Tuning a minibinder against the cation-independent mannose-6-phosphate receptor

The target, from the human cation-independent mannose-6-phosphate receptor (fibronectin type-II domain): DGCTLTDEQLLYSFNLSSLSTSTFKVTRDSRTYSVGVCTFAVGPEQGGCKDGGVCLLSGTKGASFGRLQSMKLDYRHQDEAVVLSYVNGDRCPPETDDGVPCVFPFIFNGKSYEECIIESRAKLWCSTTADYDRDHEWGFCRHSNSYRTSSIIFKCDEDEDIGRPQVFSEVRGCDVTFEWKTKVVCPP

The starting minibinder, 93 residues long: NAAFDRQRAFLEQVIQWLAQGHQRRMAELRRKLADAQRRLRTASGGRRRALRARIRRLREWMARNRRWHRMITGNVRQMLRELARAEAQSGDN

Modelled complex:
């Protein structure tokens, strides 16, 4: 069973298969993620999130925060937590040459852009704020060499049934971590 | 020799992490138990029955957590004993 963790130090197994029968949507700051536990986060109809175990949704588009095929289950003794991670998602969003994150969407000359543009410059560039026309903060885009990842930290809580994920942290559009309190990882 | 020392230190660290986590988990359960007991003192009718059932369940969860902690920690301590045996045999050549 691919949704079971056996910990060699604990000599015990954690089985998350009951959580794999559906996907879970969670929203933070107008960003909505679909989360799959040992399963695809979206059906084949969702564009832009090929094979994702966690997907950031944007209308009919999406961004993969890690492929299901990369799934790992680990036990983190320090926190008494089962951790599900996905790697090899979509390439992380671009930054400027100075290492400042691009902000998408951004407004330039009254239009909204979701990617680096070449308008009025010799190289691809982006705004580092949501409104270039107001702030005039920008830089030339640098292609990221990193790929998006995600983690789900499961914590035992006997008062929960299956529970649901909450966004715990987000890093530069490149990594997202969820915390999920559930009785599924409690001692039997 | 250095490999044995590193593995021993790691397993000892795991035992400490398990103890710390157990303490946090039991403290949480104790707080829930105290809250349920406090509410029982002023409850009547069906609410008393529900609170008594919750108190029994909380005590059961605490007992399960104690058994789990003993088992897991015992497993890691057994690994430490096996490591010590392997280290001694590597020195007997």
């Amino acid at each position: 069973d691919g949704c079971t963790l056996t910990d060699e130090q604990l000599l015990y197994s954690f089985n998350l298969s009951s959580l794999s029968t559906s996907t879970f949507k969670v929203t933070r700051d107008s960003r909505t993620y679909s989360v799959g536990v040992c399963t695809f986060a979206v059906g084949p109809e969702q564009g832009g999130c090929k094979d994702g175990g966690v997907c950031l949704l944007s209308g009919t588009k999406g961004a993969s925060f890690g492929r299901l095929q990369s799934m790992k289950l680990d036990y983190r003794h320090q926190d008494e937590a089962v951790v599900l991670s996905y790697v090899n998602g979509d390439r992380c969003p671009p930054e400027t040459d100075d290492g400042v994150p691009c902000v998408f969407p951004f407004i330039f000359n009254g239009k909204s852009y979701e990617e680096c543009i070449i308008e009025s410059r010799a190289k691809l560039w982006c705004s580092t704020t949501a409104d270039y026309d107001r702030d005039h903060e920008w830089g030339f885009c640098r292609h990221s060499n990193s790929y998006r990842t995600s983690s789900i930290i499961f914590k035992c809580d006997e008062d929960e049934d299956i529970g649901r994920p909450q966004v715990f942290s987000e890093v530069r559009g490149c990594d997202v971590t969820f915390e999920w309190k559930t009785k599924v990882v409690c001692p039997p | 020799n250095a490999a044995f020392d590193r593995q021993r230190a790691f397993l000892e660290q795991v035992i400490q992490w398990l103890a710390q986590g157990h303490q946090r988990r039991m403290a949480e359960l104790r707080r829930k138990l105290a809250d349920a007991q406090r509410r029982l003192r002023t409850a009547s009718g069906g609410r008393r029955r529900a609170l008594r059932a919750r108190i029994r369940r909380l005590r059961e969860w605490m007992a399960r957590n104690r058994r789990w902690h003993r088992m897991i920690t015992g497993n890691v301590r057994q690994m430490l004993r096996e490591l010590a045996r392997a280290e001694a045999q590597s020195g007997d050549n």

Two binder helices lie across a site with several kinds of surface. Target Leu10, Leu11, Tyr12, Phe14, Pro187 and Pro188 offer nonpolar packing, with Gln9 alongside. Target His77 and Gln78 sit in a helix, and target Asp79, Glu80, Asp157, Glu158 and Asp159 supply negative charge.

All structures and effects on binding here are a model's predictions, not measurements. Each round mutates the template, meaning the best binder so far.

Round 1 tries Arg25→Ser + Ile72→Phe. Arg25, on helix 1, grazes target Glu80 and Cys156, while Ile72, on helix 2, rests against target Leu10. The variant is predicted to be strongly affinity-lowering. It has no reliable pose, so contacts cannot show which mutation is responsible.

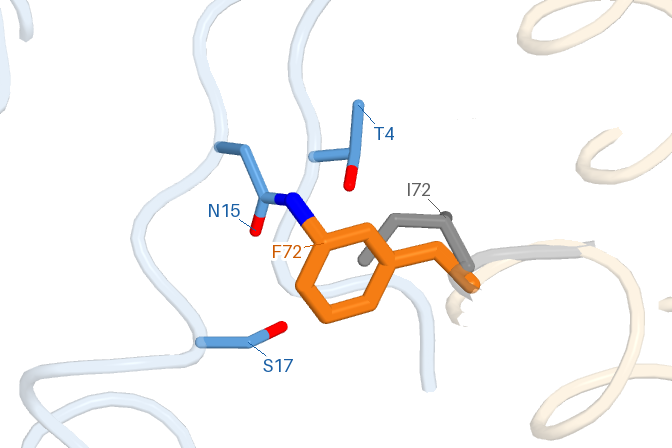
Ile72→Phe near target Thr4, Asn15 and Ser17, with the old binder overlaid on the new pose, the old side chain gray, the new one orange and target residues blue. In every panel, a dashed line is a polar contact in that particular model; a bond that most other predictions lack is treated as absent in the text.

Round 2 makes Trp17→Asp + Ile72→Leu. Trp17, on helix 1, lies against target His77 and Gln78, and Ile72 against target Leu10. Placed in the template, the pair shifts predicted binding favorably and is carried forward. Asp17 keeps the same partners, Leu72 moves to target Tyr12, and binder Arg64 gains a salt bridge to target Glu158. A small polar residue may suit position 17, or leucine's shape may fit better at 72, but neither is tested alone.

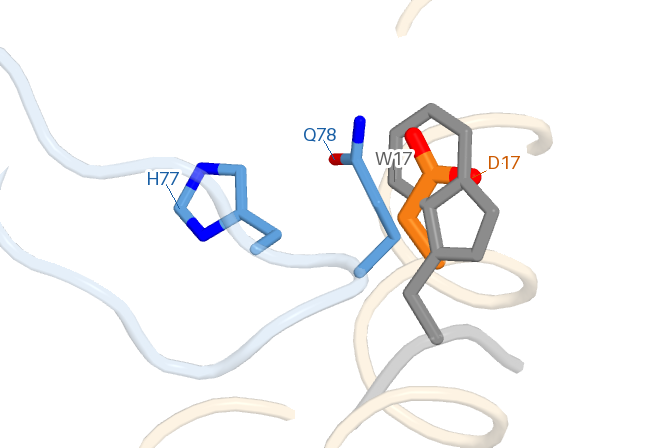
Trp17→Asp with target His77 and Gln78.

Round 3 tests Arg24→His + Arg64→Trp. Arg24 pairs with target Asp79 and hydrogen-bonds to the backbone of target Gln78. Arg64 pairs with target Glu158 and touches target Pro187 and Pro188. The model places the variant far below the template and cannot settle on a pose. Removing a salt bridge from each helix is a plausible cause.

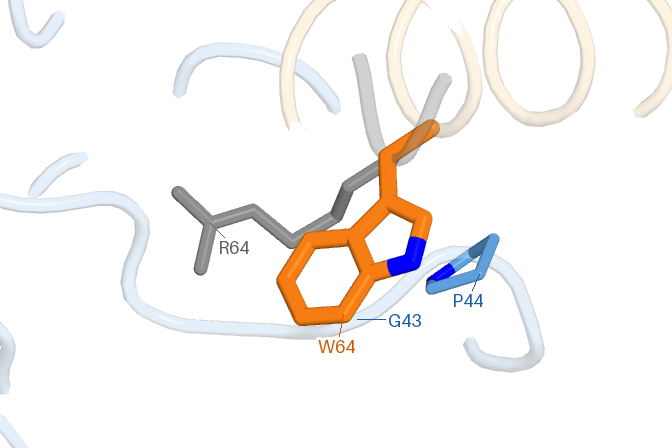
Arg64→Trp near target Gly43 and Pro44, old binder overlaid.

Round 4 brings Arg54→Asn + Leu72→Trp, both on helix 2. Arg54 forms a salt bridge with target Asp159, and Leu72 leans on target Tyr12. The predicted verdict for binding is severe impairment. The binder adopts another pose, with Asn54 lacking a steady partner and Trp72 against target Gly2, Cys38, Leu68 and Met71. As with phenylalanine earlier, an aromatic ring may be too bulky at 72, though the lost charge could also matter.

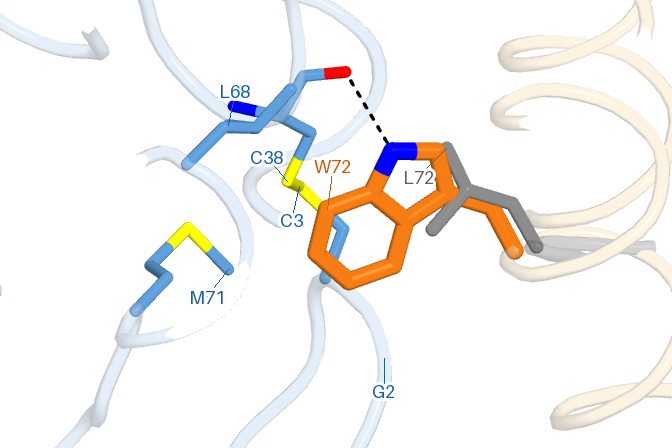
Leu72→Trp near target Gly2, Cys38, Leu68 and Met71, old binder overlaid.

Round 5 tries Gly21→Lys + Trp68→Met. Gly21 shares a backbone hydrogen bond with target Gln78, and Trp68 spans target Tyr12, Phe14, Pro187 and Pro188. This binder is expected to engage the target far less tightly than the template, and its placement is uncertain. Lysine may obstruct a close backbone approach, and methionine may cover too little of the nonpolar patch.

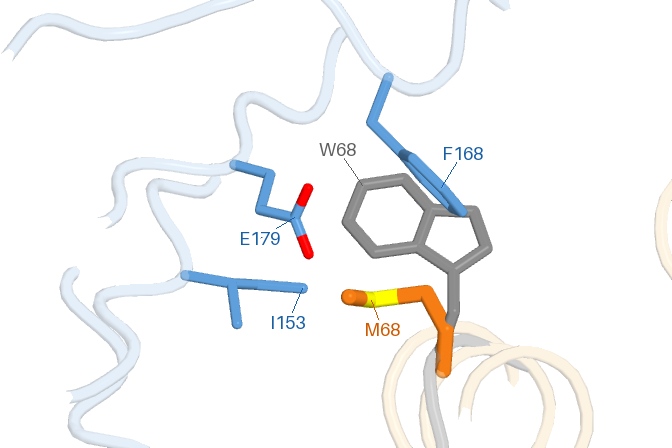
Trp68→Met near target Ile153, Phe168 and Glu179, old binder overlaid.

Round 6 combines Arg25→Thr + Trp61→Arg + Val76→Met. Arg25 touches target Cys156 and pairs with target Glu158, Trp61 covers target Glu158 and Asp159, and Val76 meets target Leu10. In the model, the mutant looks like a long step backward. Thr25 hydrogen-bonds to target Glu80, and Met76 stays on target Leu10. Arg61 bridges to target Asp157 while binder Lys32 loses that partner, so the new charge may merely displace an existing interaction.

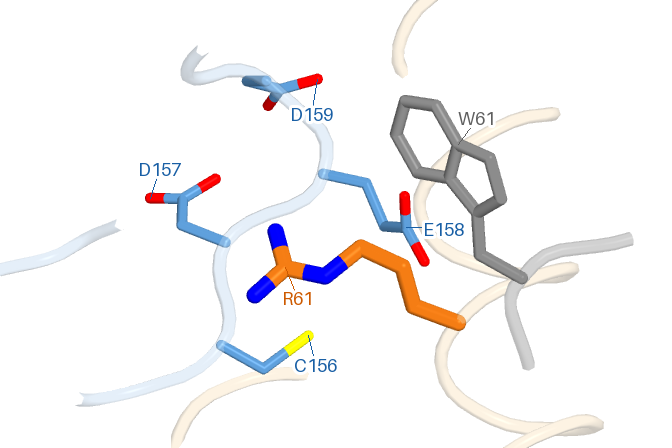
Trp61→Arg with target Cys156 through Asp159.

Round 7 makes Arg24→Glu + Lys32→Tyr on helix 1. Arg24 pairs with target Asp79, and Lys32 with target Asp157 and Asp159. The variant is computed to be sharply affinity-lowering, with no dependable pose. Stripping positive charges and adding a negative one probably sets the helix against this acidic surface.

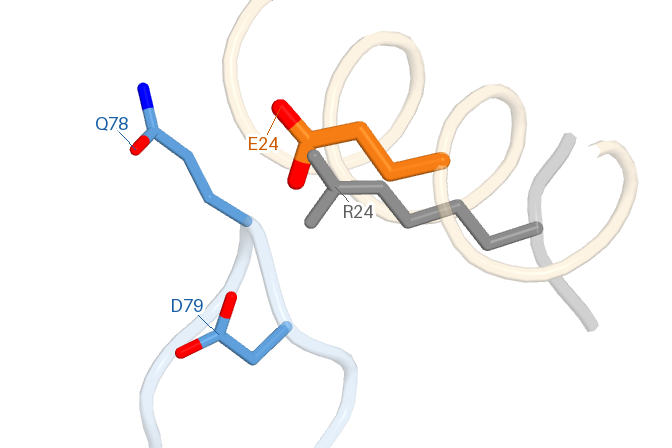
Arg24→Glu with target Gln78 and Asp79.

Round 8 tests Asp17→His + Arg25→Leu. Asp17 contacts target His77 and Gln78, and Arg25 reaches target Cys156 and Glu158. Together the mutations shift predicted binding very unfavorably. No trustworthy pose emerges, but leucine cannot replace arginine's salt bridge, which may contribute.

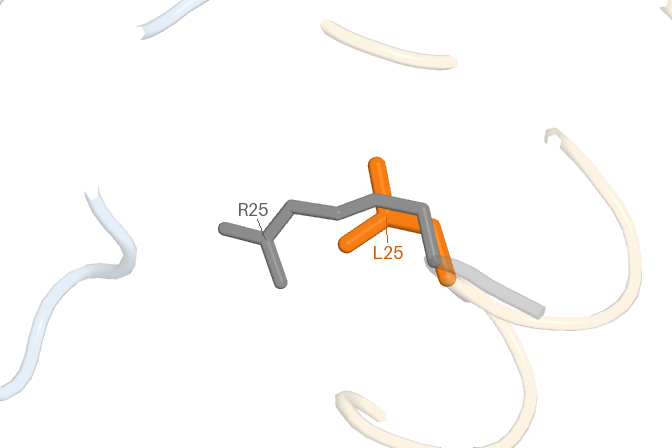
Arg25→Leu, old binder overlaid, with no target residue close enough to draw.

Round 9 brings Asp5→Glu + Trp61→Ile. Asp5 has no lasting target contact, while Trp61 lies over target Glu158 and Asp159. The model ranks the variant about level with the template, which stays. Glu5 remains free, Ile61 touches only target Glu158, and binder Arg25 switches its salt bridge to target Glu80. The large ring at 61 appears dispensable.

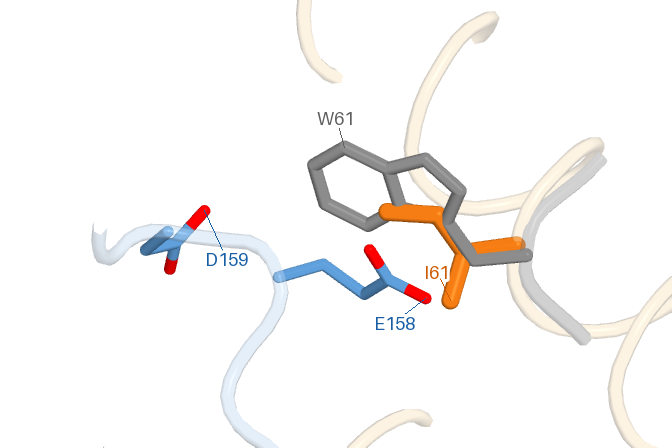
Trp61→Ile with target Glu158 and Asp159.

Round 10 tries Lys32→Arg + Trp68→Tyr. Lys32 bridges target Asp157 and Asp159, and Trp68 covers the nonpolar patch. The computed verdict is a large impairment of binding. Arg32 keeps the salt bridges, but Tyr68 no longer reaches target Pro188, and binder Arg25 loses target Cys156 and Glu158. The binder may sit slightly differently, although these changes hardly explain so large a drop.

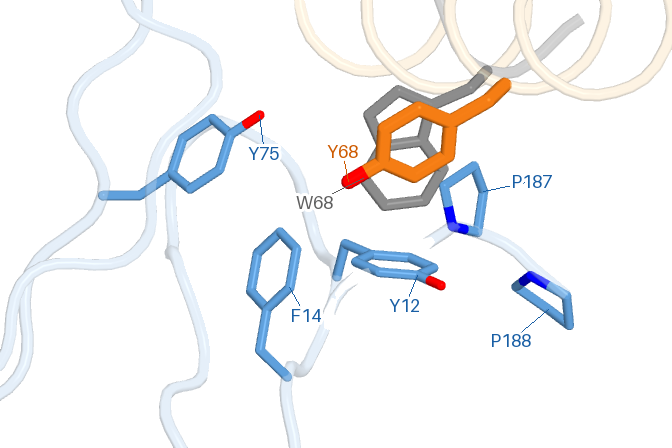
Trp68→Tyr with target Tyr12, Phe14, Pro187 and Pro188.

Round 11 makes Gly21→His + Lys32→Asn. Gly21 bonds to the backbone of target Gln78, and Lys32 pairs with target Asp157 and Asp159. The binder is predicted to hold the target much less tightly than the template does, and no pose is convincing. Crowding at 21 and lost charge at 32 are both possible causes.

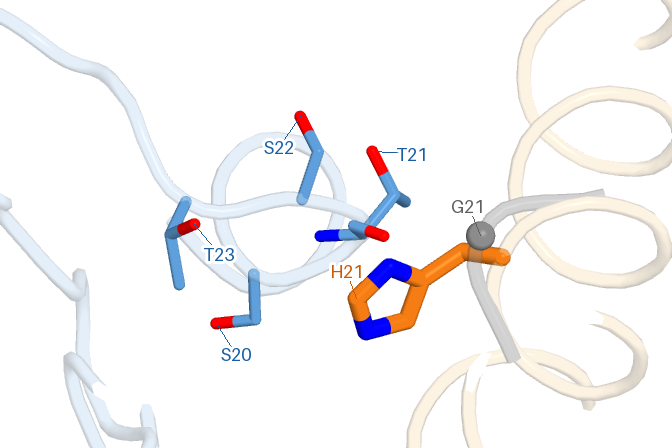
Gly21→His near target Ser20 through Thr23, old binder overlaid.

Round 12 tests Leu18→His + Trp61→Arg. Leu18 sits against target His77, and Trp61 against target Glu158 and Asp159. As modelled, this looks like a major setback. His18 only brushes target His77 and Glu80. Arg61 pairs with target Glu158 while binder Arg25 loses it, again suggesting that arginine at 61 competes with an established salt bridge.

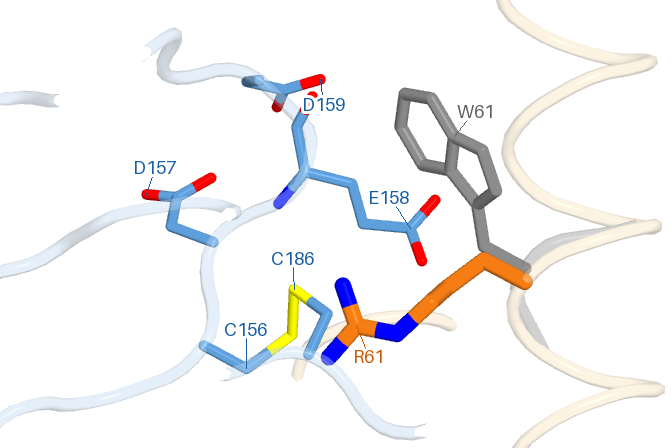
Trp61→Arg with target Cys156 through Asp159 and Cys186.

Round 13 combines Arg25→Tyr + Trp61→Arg, replacing residues that both contact target Glu158. The prediction marks the variant as heavily affinity-lowering. Its pose is too uncertain to interpret, though the outcome echoes earlier rounds that remove Arg25 or introduce Arg61.

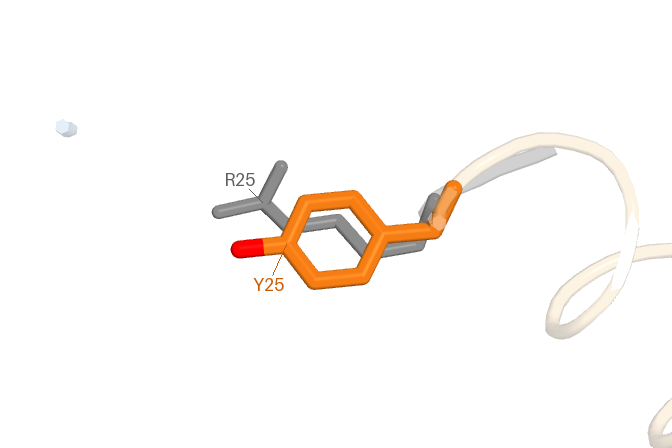
Arg25→Tyr, old binder overlaid, with no target residue within drawing range.

Round 14 brings Leu18→Gln + Gln20→Lys + Asn75→Phe. Leu18 touches target His77, Gln20 skims target Gln78, and Asn75 hydrogen-bonds to the backbone of target Leu10. The set shifts predicted binding slightly for the worse. In a different pose, Phe75 meets target Gly43, Pro44 and Lys50, Gln18 grazes target Ser20, Thr21 and Thr39, and Lys20 has no steady partner. Phenylalanine's side chain cannot make asparagine's hydrogen bond, which may encourage the move.

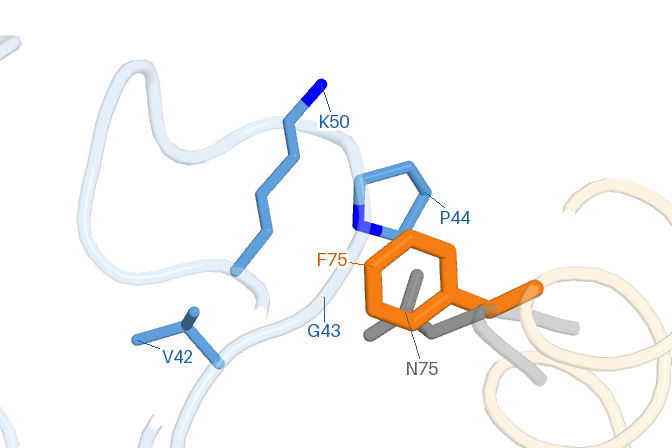
Asn75→Phe near target Gly43, Pro44 and Lys50, old binder overlaid.

Round 15 tries Gln16→Arg + Trp61→Asn + Met79→Gln. Gln16 has no regular target partner, Trp61 covers target Glu158 and Asp159, and Met79, on helix 2, touches target Gln9. The model places the variant slightly above the template, so all three mutations are kept. Arg16 stays free, and Asn61 retains target Glu158. Gln79 still touches target Gln9 and adds a hydrogen bond to its backbone, a possible source of the small gain.

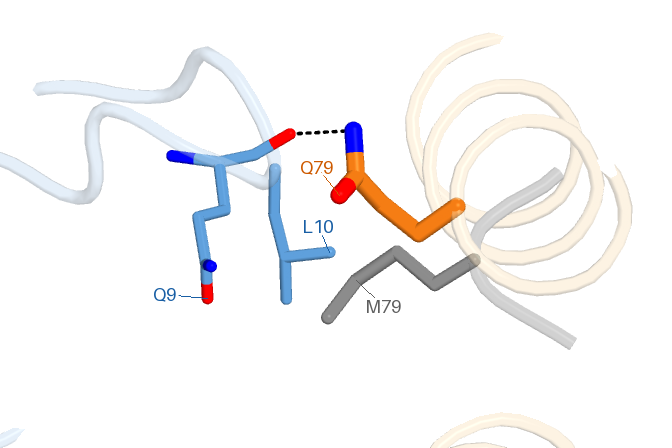
Met79→Gln with target Gln9 and Leu10.

Round 16 makes Leu29→Tyr + Asn65→Tyr + Leu72→Thr. Leu29 just reaches target Glu158, Asn65 hydrogen-bonds to it, and Leu72 rests on target Tyr12. The predicted verdict is essentially no change in binding, and the template stays. Tyr29 bonds to target Glu158, Tyr65 bonds to target Glu80, and Thr72 touches target Leu10. Binder Arg24 loses its bridge to target Asp79, so gains and losses may cancel.

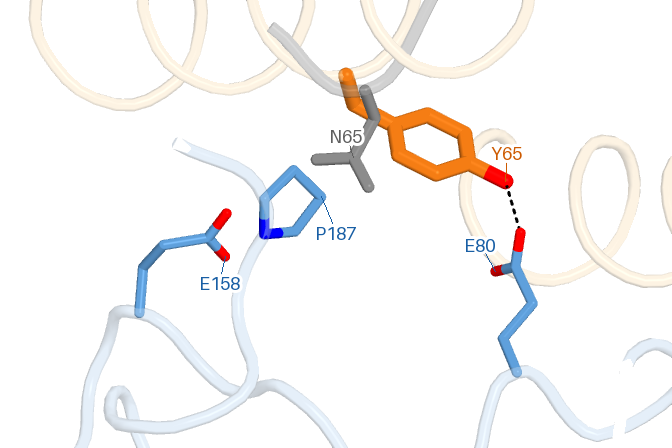
Asn65→Tyr with target Glu80, Glu158 and Pro187.

Round 17 tests Val14→Ile + Arg57→Gln. Val14, on helix 1, contacts target His77, while Arg57 has no stable target contact. This binder is expected to engage more tightly than the template, and replaces it. Ile14 reaches target Gln9 as well as His77, and Gln57 remains free. Binder Phe10, Leu18 and Met71 pick up target Gln9, Leu10 and Tyr12, respectively. Isoleucine's extra carbon may improve the packing, though Gln57 could contribute indirectly.

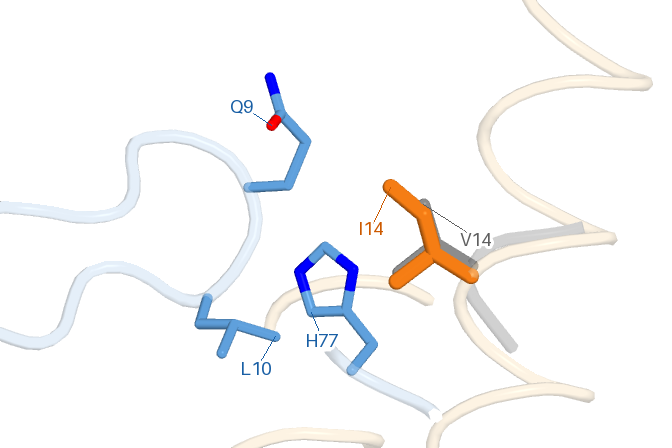
Val14→Ile with target Gln9, Leu10 and His77.

Round 18 brings His22→Tyr + Trp68→Leu. The backbone of His22 bonds to target Glu80, and Trp68 lies across target Tyr12, Phe14 and Pro187. In the prediction, the mutant looks like a big step backward. Tyr22 only skims target Glu80, and Leu68 keeps target Pro187 alone. Losing the aromatic packing is a likely cost.

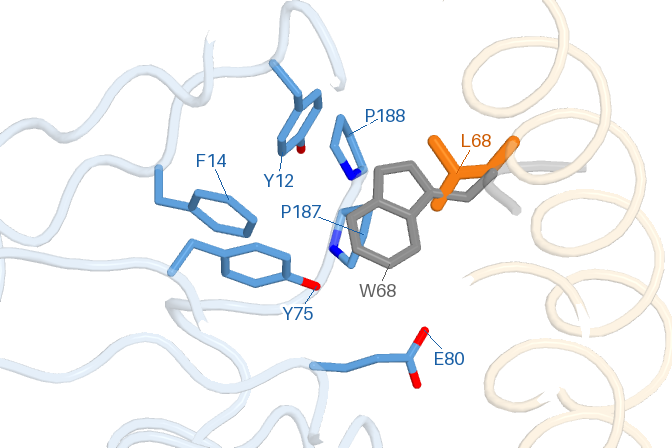
Trp68→Leu with target Tyr12, Phe14, Pro187 and Pro188.

The best design overall comes from round 17 and is predicted to rank far above the start. It carries Val14→Ile + Gln16→Arg + Trp17→Asp + Arg57→Gln + Trp61→Asn + Ile72→Leu + Met79→Gln.

Its sequence: NAAFDRQRAFLEQIIRDLAQGHQRRMAELRRKLADAQRRLRTASGGRRRALRARIRQLRENMARNRRWHRMLTGNVRQQLRELARAEAQSGDN

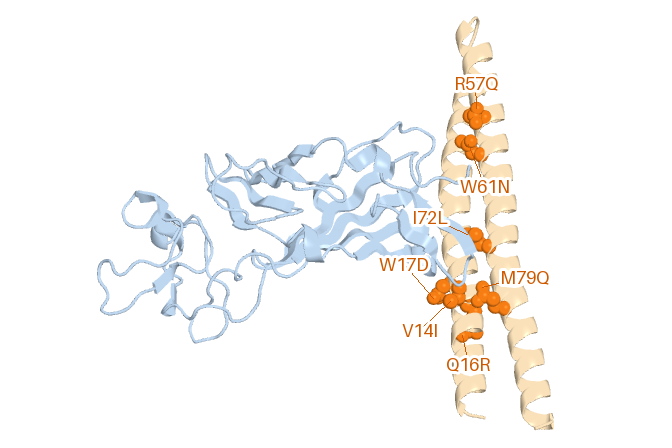
The final complex, with the target pale blue, the binder pale orange and side chains that differ from the start as orange spheres.

Because mutations always come in groups, the lessons for single positions are inferences. The predictions favor positive side chains facing the target's acids: binder Arg24 at target Asp79, Arg25 at target Glu158, Lys32 at target Asp157 and Asp159, and Arg54 at target Asp159. On the nonpolar patch they favor binder Trp68, supported by Met71 and a modestly sized residue such as Leu72. Around target His77 they favor binder Ile14 and Leu18 for aliphatic packing, with a small polar Asp17. The amides of binder Asn75 and Gln79 suit the target backbone at Leu10 and Gln9.

The predictions argue against replacing binder Trp68, even with tyrosine, removing those positive charges, or putting large side chains at binder position 21 or aromatic rings at 72. Binder position 61 accepts isoleucine or asparagine, yet every variant with arginine there ranks far lower. Even on an acidic target, added positive charge seems to need a partner that is not already taken.